Student: The target is a TNase-like domain-containing protein from Acidilobus.

Target sequence: MKKDREDSPEPPRGVIEVEGLAMNGLLKSFSVEDCGKPKGYQRIVAETIDGRVIKTGCLEPDAARREVMVMNLYLRQWSKFIVRQDSGR

Starting binder sequence: SSPAERRRIARDFKLMATTVADKFLAMPGLSVDEGQEIMEALLPKMLSLVMAGKASEAKGEKLVDDYLQ

Tutor: All structures and binding effects here are predicted, and none is measured.

Student: If E40Q is made in the binder, would you call the result stronger or weaker?

Tutor: Weaker, by prediction. Binder E40, on helix 2, only grazes target L73, R76 and Q77, yet with glutamine no reliable bound pose emerges. Since the two side chains are similar in size, the negative charge near R76 may be what matters.

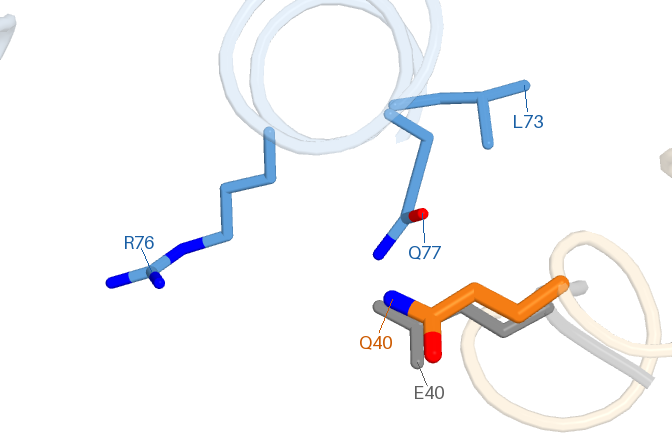
Binder edit E40Q near target L73, R76 and Q77, with the old side chain gray, the new one orange and target residues blue. The close-ups each come from a single predicted structure, whose polar contacts are dashed; the text follows the consensus of the predictions, so the two can differ.

Student: What do you predict L25E with G35D does to target engagement?

Tutor: Probably weakens it. Binder L25, on helix 1, rests against target R65 and R66, while G35, on helix 2, skims target M69. The variant cannot be placed with confidence. Burying charges in place of leucine and glycine could be costly, but either edit might be responsible.

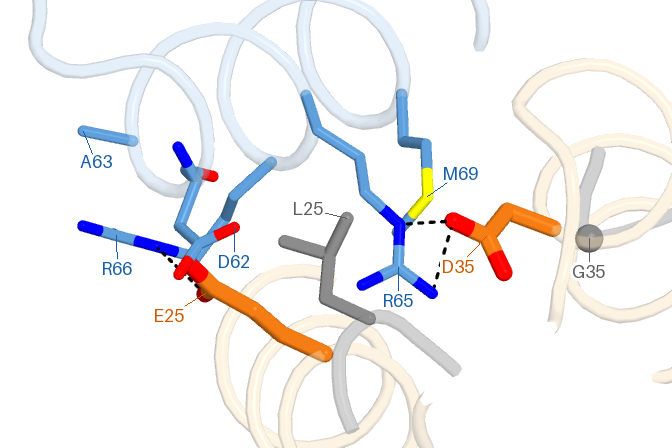
Binder edits L25E and G35D near target R65, R66 and M69.

Student: Does F13I compromise binding relative to the parent sequence, the best design so far?

Tutor: No, predicted binding matches it, so the parent sequence stays. Binder F13, on helix 1, lies against target Y74 and W78. Isoleucine keeps W78 and trades Y74 for M23, while binder A10 and K14 lose their packing on target M23 and E19. A smaller hydrophobic residue seems tolerable here.

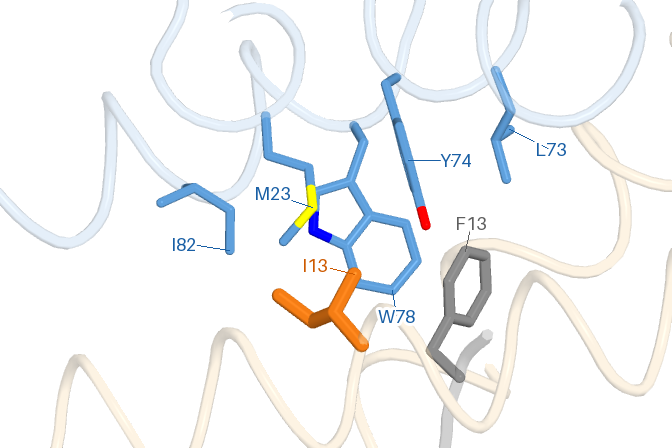
Binder edit F13I near target M23, Y74 and W78.

Student: How should the A17W variant rank against the parent sequence?

Tutor: Below it in predicted binding. Binder A17, on helix 1, lightly touches target V70 and L73, and tryptophan leaves no dependable pose. The space there is probably too shallow for such a bulky ring system.

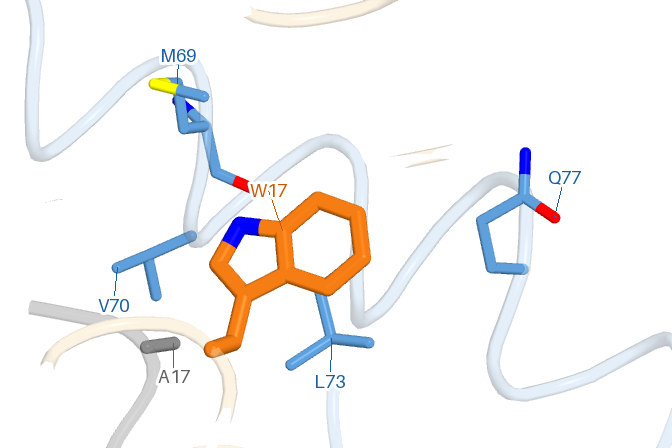
Binder edit A17W near target M69, V70 and L73.

Student: Would you call V32D a stronger or weaker binder?

Tutor: Stronger, as modelled. Binder V32, on helix 2, leans on target R65, whereas aspartate forms a salt bridge with it. Binder L43 also gains target L73, although binder A21 and L47 lose target R66 and W78. Pairing with arginine's positive charge appears more useful than simply touching it. V32D enters the parent sequence.

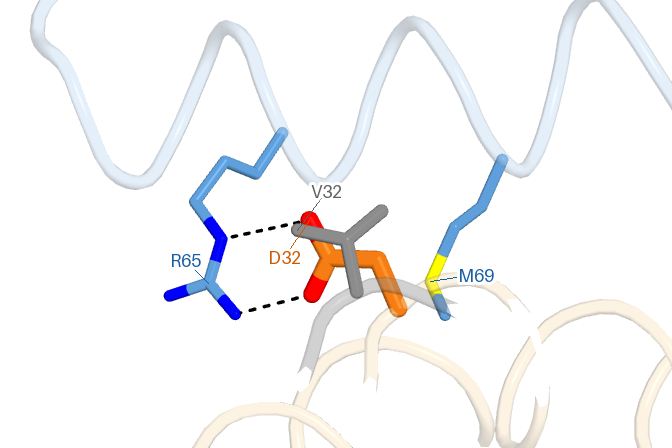
Binder edit V32D near target R65 and M69.

Student: Predict the consequence of K14V with E61W for target engagement.

Tutor: Probably far weaker engagement. Binder K14, on helix 1, packs against target E19 and forms a salt bridge with it, while valine merely brushes target M23 and Y74. Binder E40 also loses its packing on target Q77. Position 61, on helix 3, has no lasting target contact either way. The lost charge pair is a plausible cause, though an indirect effect of E61W remains possible.

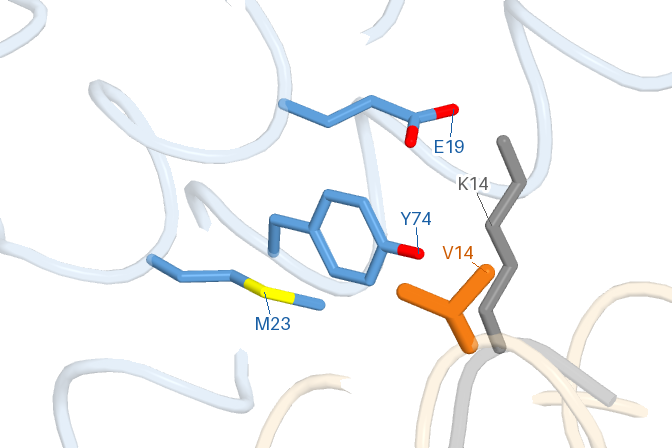
Binder edit K14V near target E19, M23 and Y74.

Student: Do F13Y and L43A together compromise binding?

Tutor: No, they are predicted to match the parent sequence, and neither is kept. Tyrosine retains target Y74 and W78 but loses L73. On helix 2, binder L43 touches target L73, Q77 and F81, and alanine keeps only Q77. Binder K14 also stops packing on target E19. Possibly offsetting this, binder R6 gains a salt bridge with target D86, and binder L25 reaches target M69.

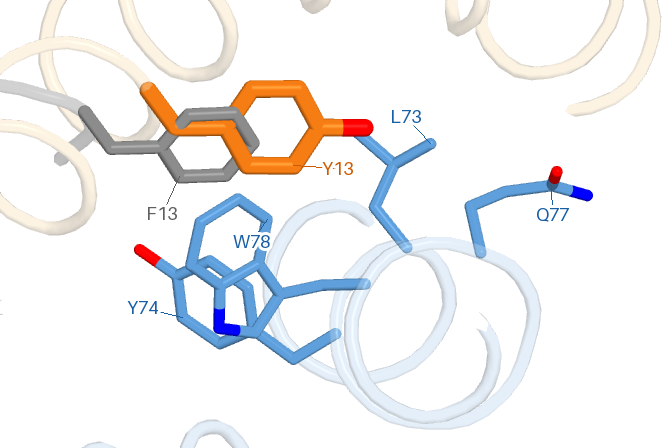
Binder edit F13Y near target L73, Y74 and W78.

Student: Where does Q36R rank against the parent sequence?

Tutor: Far below it in computed binding. Binder Q36, on helix 2, fits against target M69 and N72 and hydrogen-bonds to the M69 backbone. Arginine gives no trustworthy pose. Its extra length, or its positive charge near target R76, may disturb that fit.

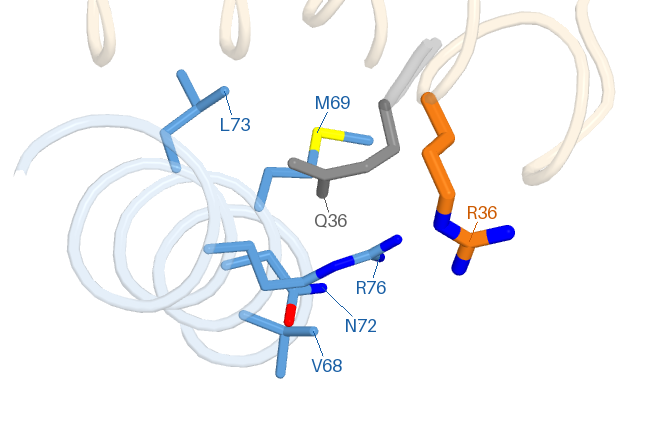
Binder edit Q36R near target M69, N72 and R76.

Student: And with Q36M, is the binder stronger or weaker?

Tutor: Weaker, by prediction. Methionine still contacts target M69 and N72 but cannot donate the hydrogen bond to the backbone. Elsewhere, binder L47 gains target W78 and binder A21 loses target M69. This suggests that glutamine's amide supplies something that packing alone does not.

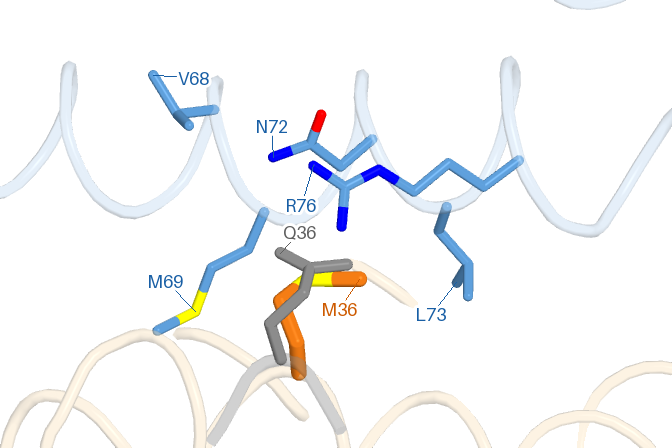
Binder edit Q36M near target M69 and N72.

Student: What would A17Y do to target engagement?

Tutor: Weaker engagement is expected. Unlike alanine, tyrosine presses against target R66, M69, V70 and L73 and hydrogen-bonds to the backbone of R66 and V70. Binder A21 gains target R66 too. However, binder A10, F13 and K14 lose packing on target M23, L73 and E19, respectively. A large residue here may prop helix 1 away from the target, which would also fit A17W.

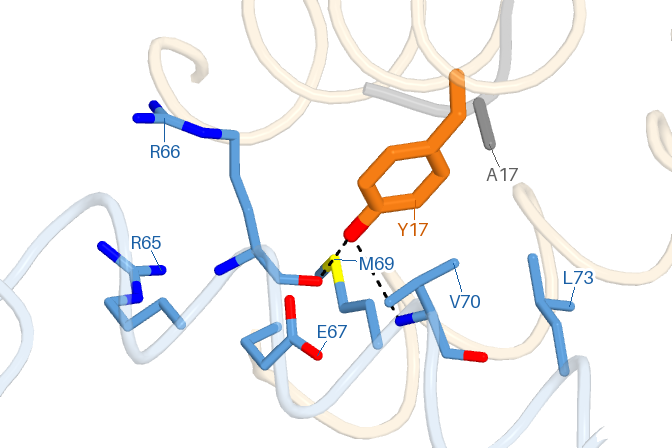
Binder edit A17Y near target R66, M69, V70 and L73.

Student: Does L43F compromise binding relative to the parent sequence?

Tutor: No, it is a predicted improvement. Phenylalanine keeps leucine's contacts with target L73 and Q77 and exchanges F81 for W78. Binder F24 and L25 now meet target M69, and binder E40 meets target R76. The broad ring probably fills this hydrophobic patch better and helps both helices settle. L43F is carried forward.

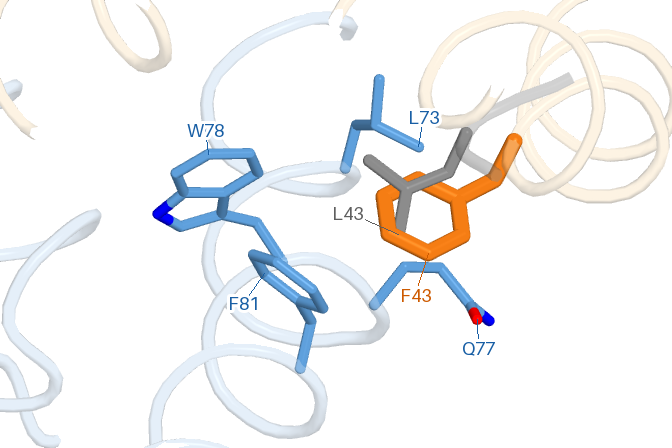
Binder edit L43F near target L73, Q77, W78 and F81.

Student: How should the variant with K14G and D22E rank?

Tutor: Below the parent sequence in modelled binding. Glycine gives up the salt bridge to target E19 and scarcely reaches target Y74. At binder position 22, also on helix 1, glutamate preserves aspartate's packing and salt bridge with target R66. That points toward K14G, especially as glycine can loosen a helix, but the edits are not separated.

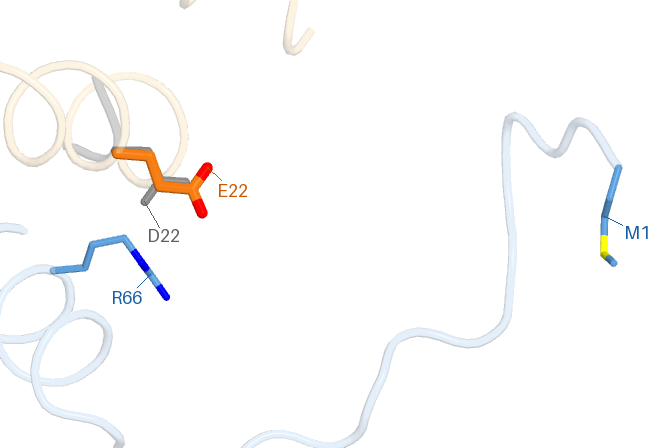
Binder edit D22E near target M1 and R66.

Student: If A10K and M39I are made, is the result stronger or weaker?

Tutor: Stronger, according to the prediction. Binder A10, on helix 1, contacts target M23. Lysine keeps that, extends to target W78 and hydrogen-bonds to target N24, as suits a long carbon chain with a polar tip. On helix 2, isoleucine covers target M69 and L73 just as M39 does. Binder M46 gains target L73, while binder F24 loses target M69. Both edits join the parent sequence, and neither can be credited alone.

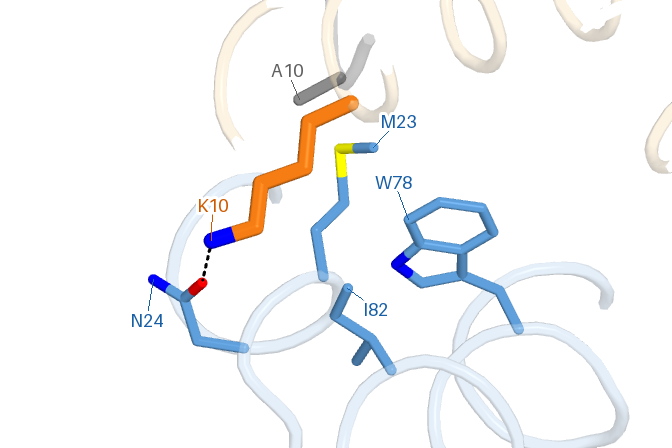
Binder edit A10K near target M23, N24 and W78.

Student: Predict the consequence of Q36F for engagement.

Tutor: Probably far weaker engagement. In the parent sequence, Q36 now hydrogen-bonds to both target N72 and the backbone of target M69. Phenylalanine makes neither bond and lies against target N72 and R76, while binder E40 loses its hydrogen bond to target Q77. Again, the site seems to prefer a neutral amide.

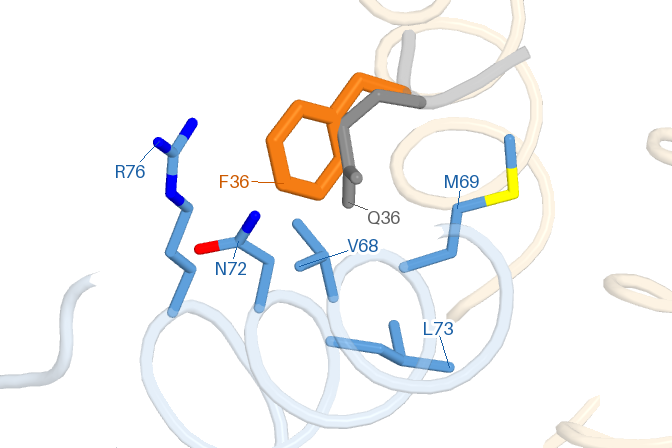
Binder edit Q36F near target M69, N72 and R76.

Student: Do E40M and F43M compromise binding?

Tutor: Yes, predicted binding drops sharply. Binder E40 has a salt bridge with target R76 and a hydrogen bond to target Q77. Methionine touches both, plus target N72 and L73, but makes neither polar link. At position 43, methionine keeps phenylalanine's partners without its ring. Binder M46 and M51 also lose target L73 and F81. Both the lost charge and looser packing may contribute.

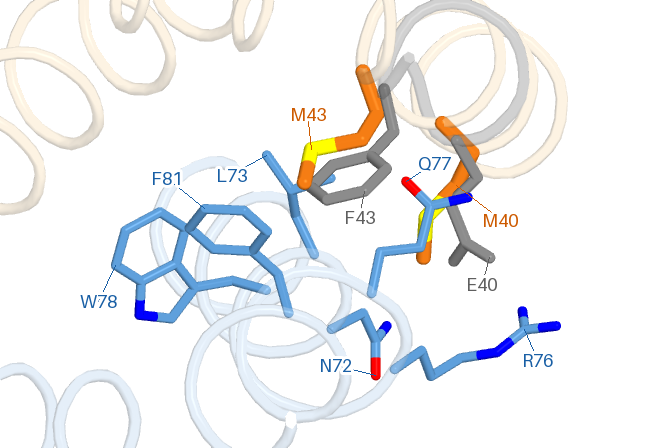
Binder edits E40M and F43M near target L73, R76, Q77 and W78.

Student: How does R6L rank against the parent sequence?

Tutor: Level with it in predicted binding, so R6 stays. This helix 1 arginine has only a faint contact with target D86. Leucine rests on target I82 instead, while binder D22 loses its packing on target R66. The new hydrophobic contact apparently brings no net benefit.

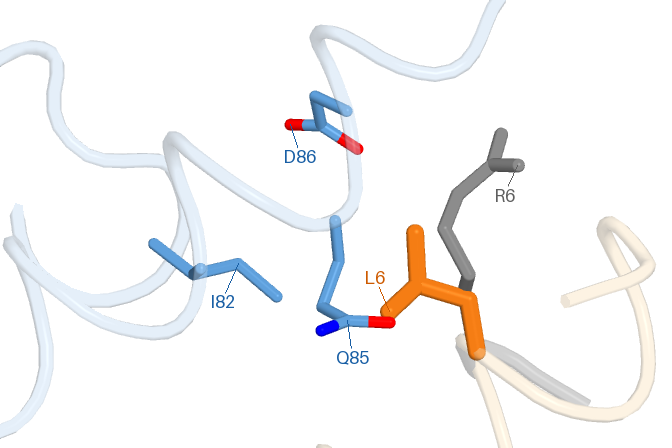
Binder edit R6L near target I82, Q85 and D86.

Student: Would E40A give a stronger or weaker binder?

Tutor: Weaker, as computed. Alanine loses the polar links to target R76 and Q77 and hardly reaches Q77 at all. Binder A21 and Q36 also come away from target M69. Binder F24 gains M69, and the backbone of binder L30 hydrogen-bonds to target R65, but these evidently do not compensate. Together with E40Q, this argues for an acidic side chain here.

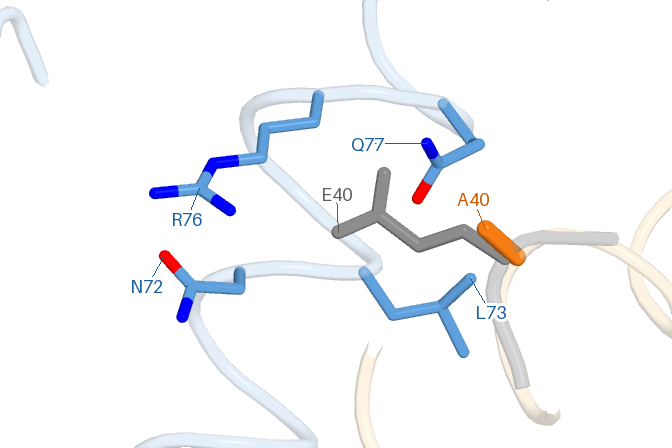
Binder edit E40A near target R76 and Q77.

Student: What do you predict for engagement with F13W?

Tutor: Probably far weaker engagement. Tryptophan touches target L73, Y74 and W78, as phenylalanine does, so its own contacts do not explain the drop. Elsewhere, binder K10, D22 and E40 lose packing on target W78, R66 and R76. Since isoleucine and tyrosine appear tolerated, the larger double ring may shift how the binder sits.

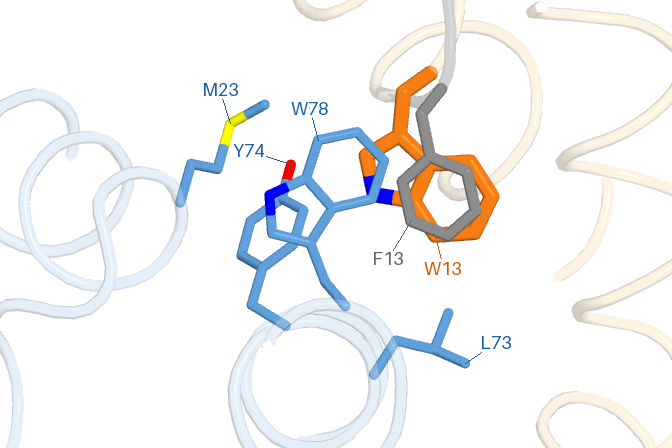
Binder edit F13W near target L73, Y74 and W78.

Student: Do L25E and M51Y compromise binding relative to the parent sequence?

Tutor: Yes, they are predicted to. Binder L25 lies against target R65, R66 and M69. Glutamate contacts target D62 and R66 and hydrogen-bonds to the backbone of target A63, but approaches the like charge of target E60. On helix 2, tyrosine keeps M51's contact with target F81 and adds a hydrogen bond to target Q85.

Binder F24 and D32 gain packing on target M69 and R65, while binder A21 and E40 lose it on target M69 and R76. E40 also bonds to target Q77 through its backbone instead of its side chain. Both variants containing L25E fare worse, suggesting that an acid is unsuitable there, though neither isolates it.

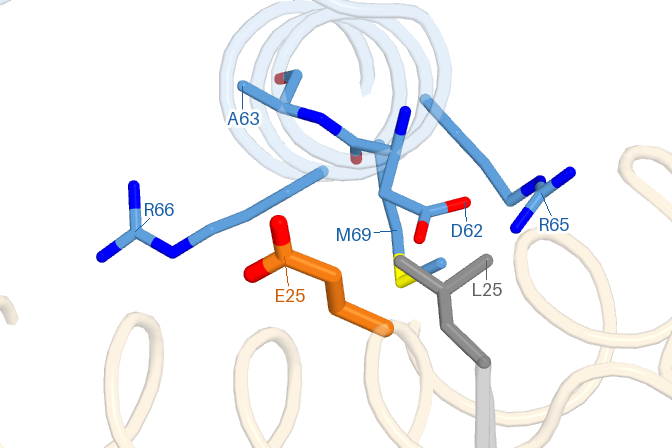
Binder edit L25E near target D62, A63, R65 and R66.

Student: Which design is best overall?

Tutor: The one carrying A10K, V32D, M39I and L43F. It ranks far above the start in predicted binding, and its interface is modelled with confidence.

Final sequence: SSPAERRRIKRDFKLMATTVADKFLAMPGLSDDEGQEIIEALFPKMLSLVMAGKASEAKGEKLVDDYLQ

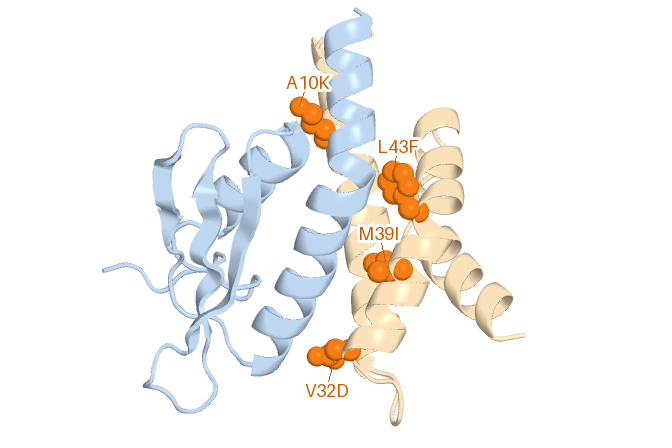
The final complex, with the target pale blue, the binder pale orange and the side chains that differ from the start as orange spheres.

Student: What does this target want from a binder?

Tutor: The predictions favor two helices covering the target's hydrophobic surface around M69, L73, Y74, W78 and F81. Binder I9, F13, A21, L25, I39, M46, L47 and M51 supply nonpolar packing, with phenylalanine preferred over leucine at 43. Lysine at 10, favored together with isoleucine at 39, reaches target M23, N24 and W78.

Around that core, they favor complementary charges: binder lysine at 14 for target E19, and acids at 22, 32 and 40 for target R66, R65 and R76. Binder position 36 does best with glutamine, which hydrogen-bonds to target N72 and the M69 backbone.

They disfavor large aromatic residues at 17, tryptophan at 13 and the loss of Q36's amide or E40's charge. Paired edits also caution against removing K14 or placing an acid at 25. Extra contacts at one position are a poor guide when they come at the expense of the fit elsewhere.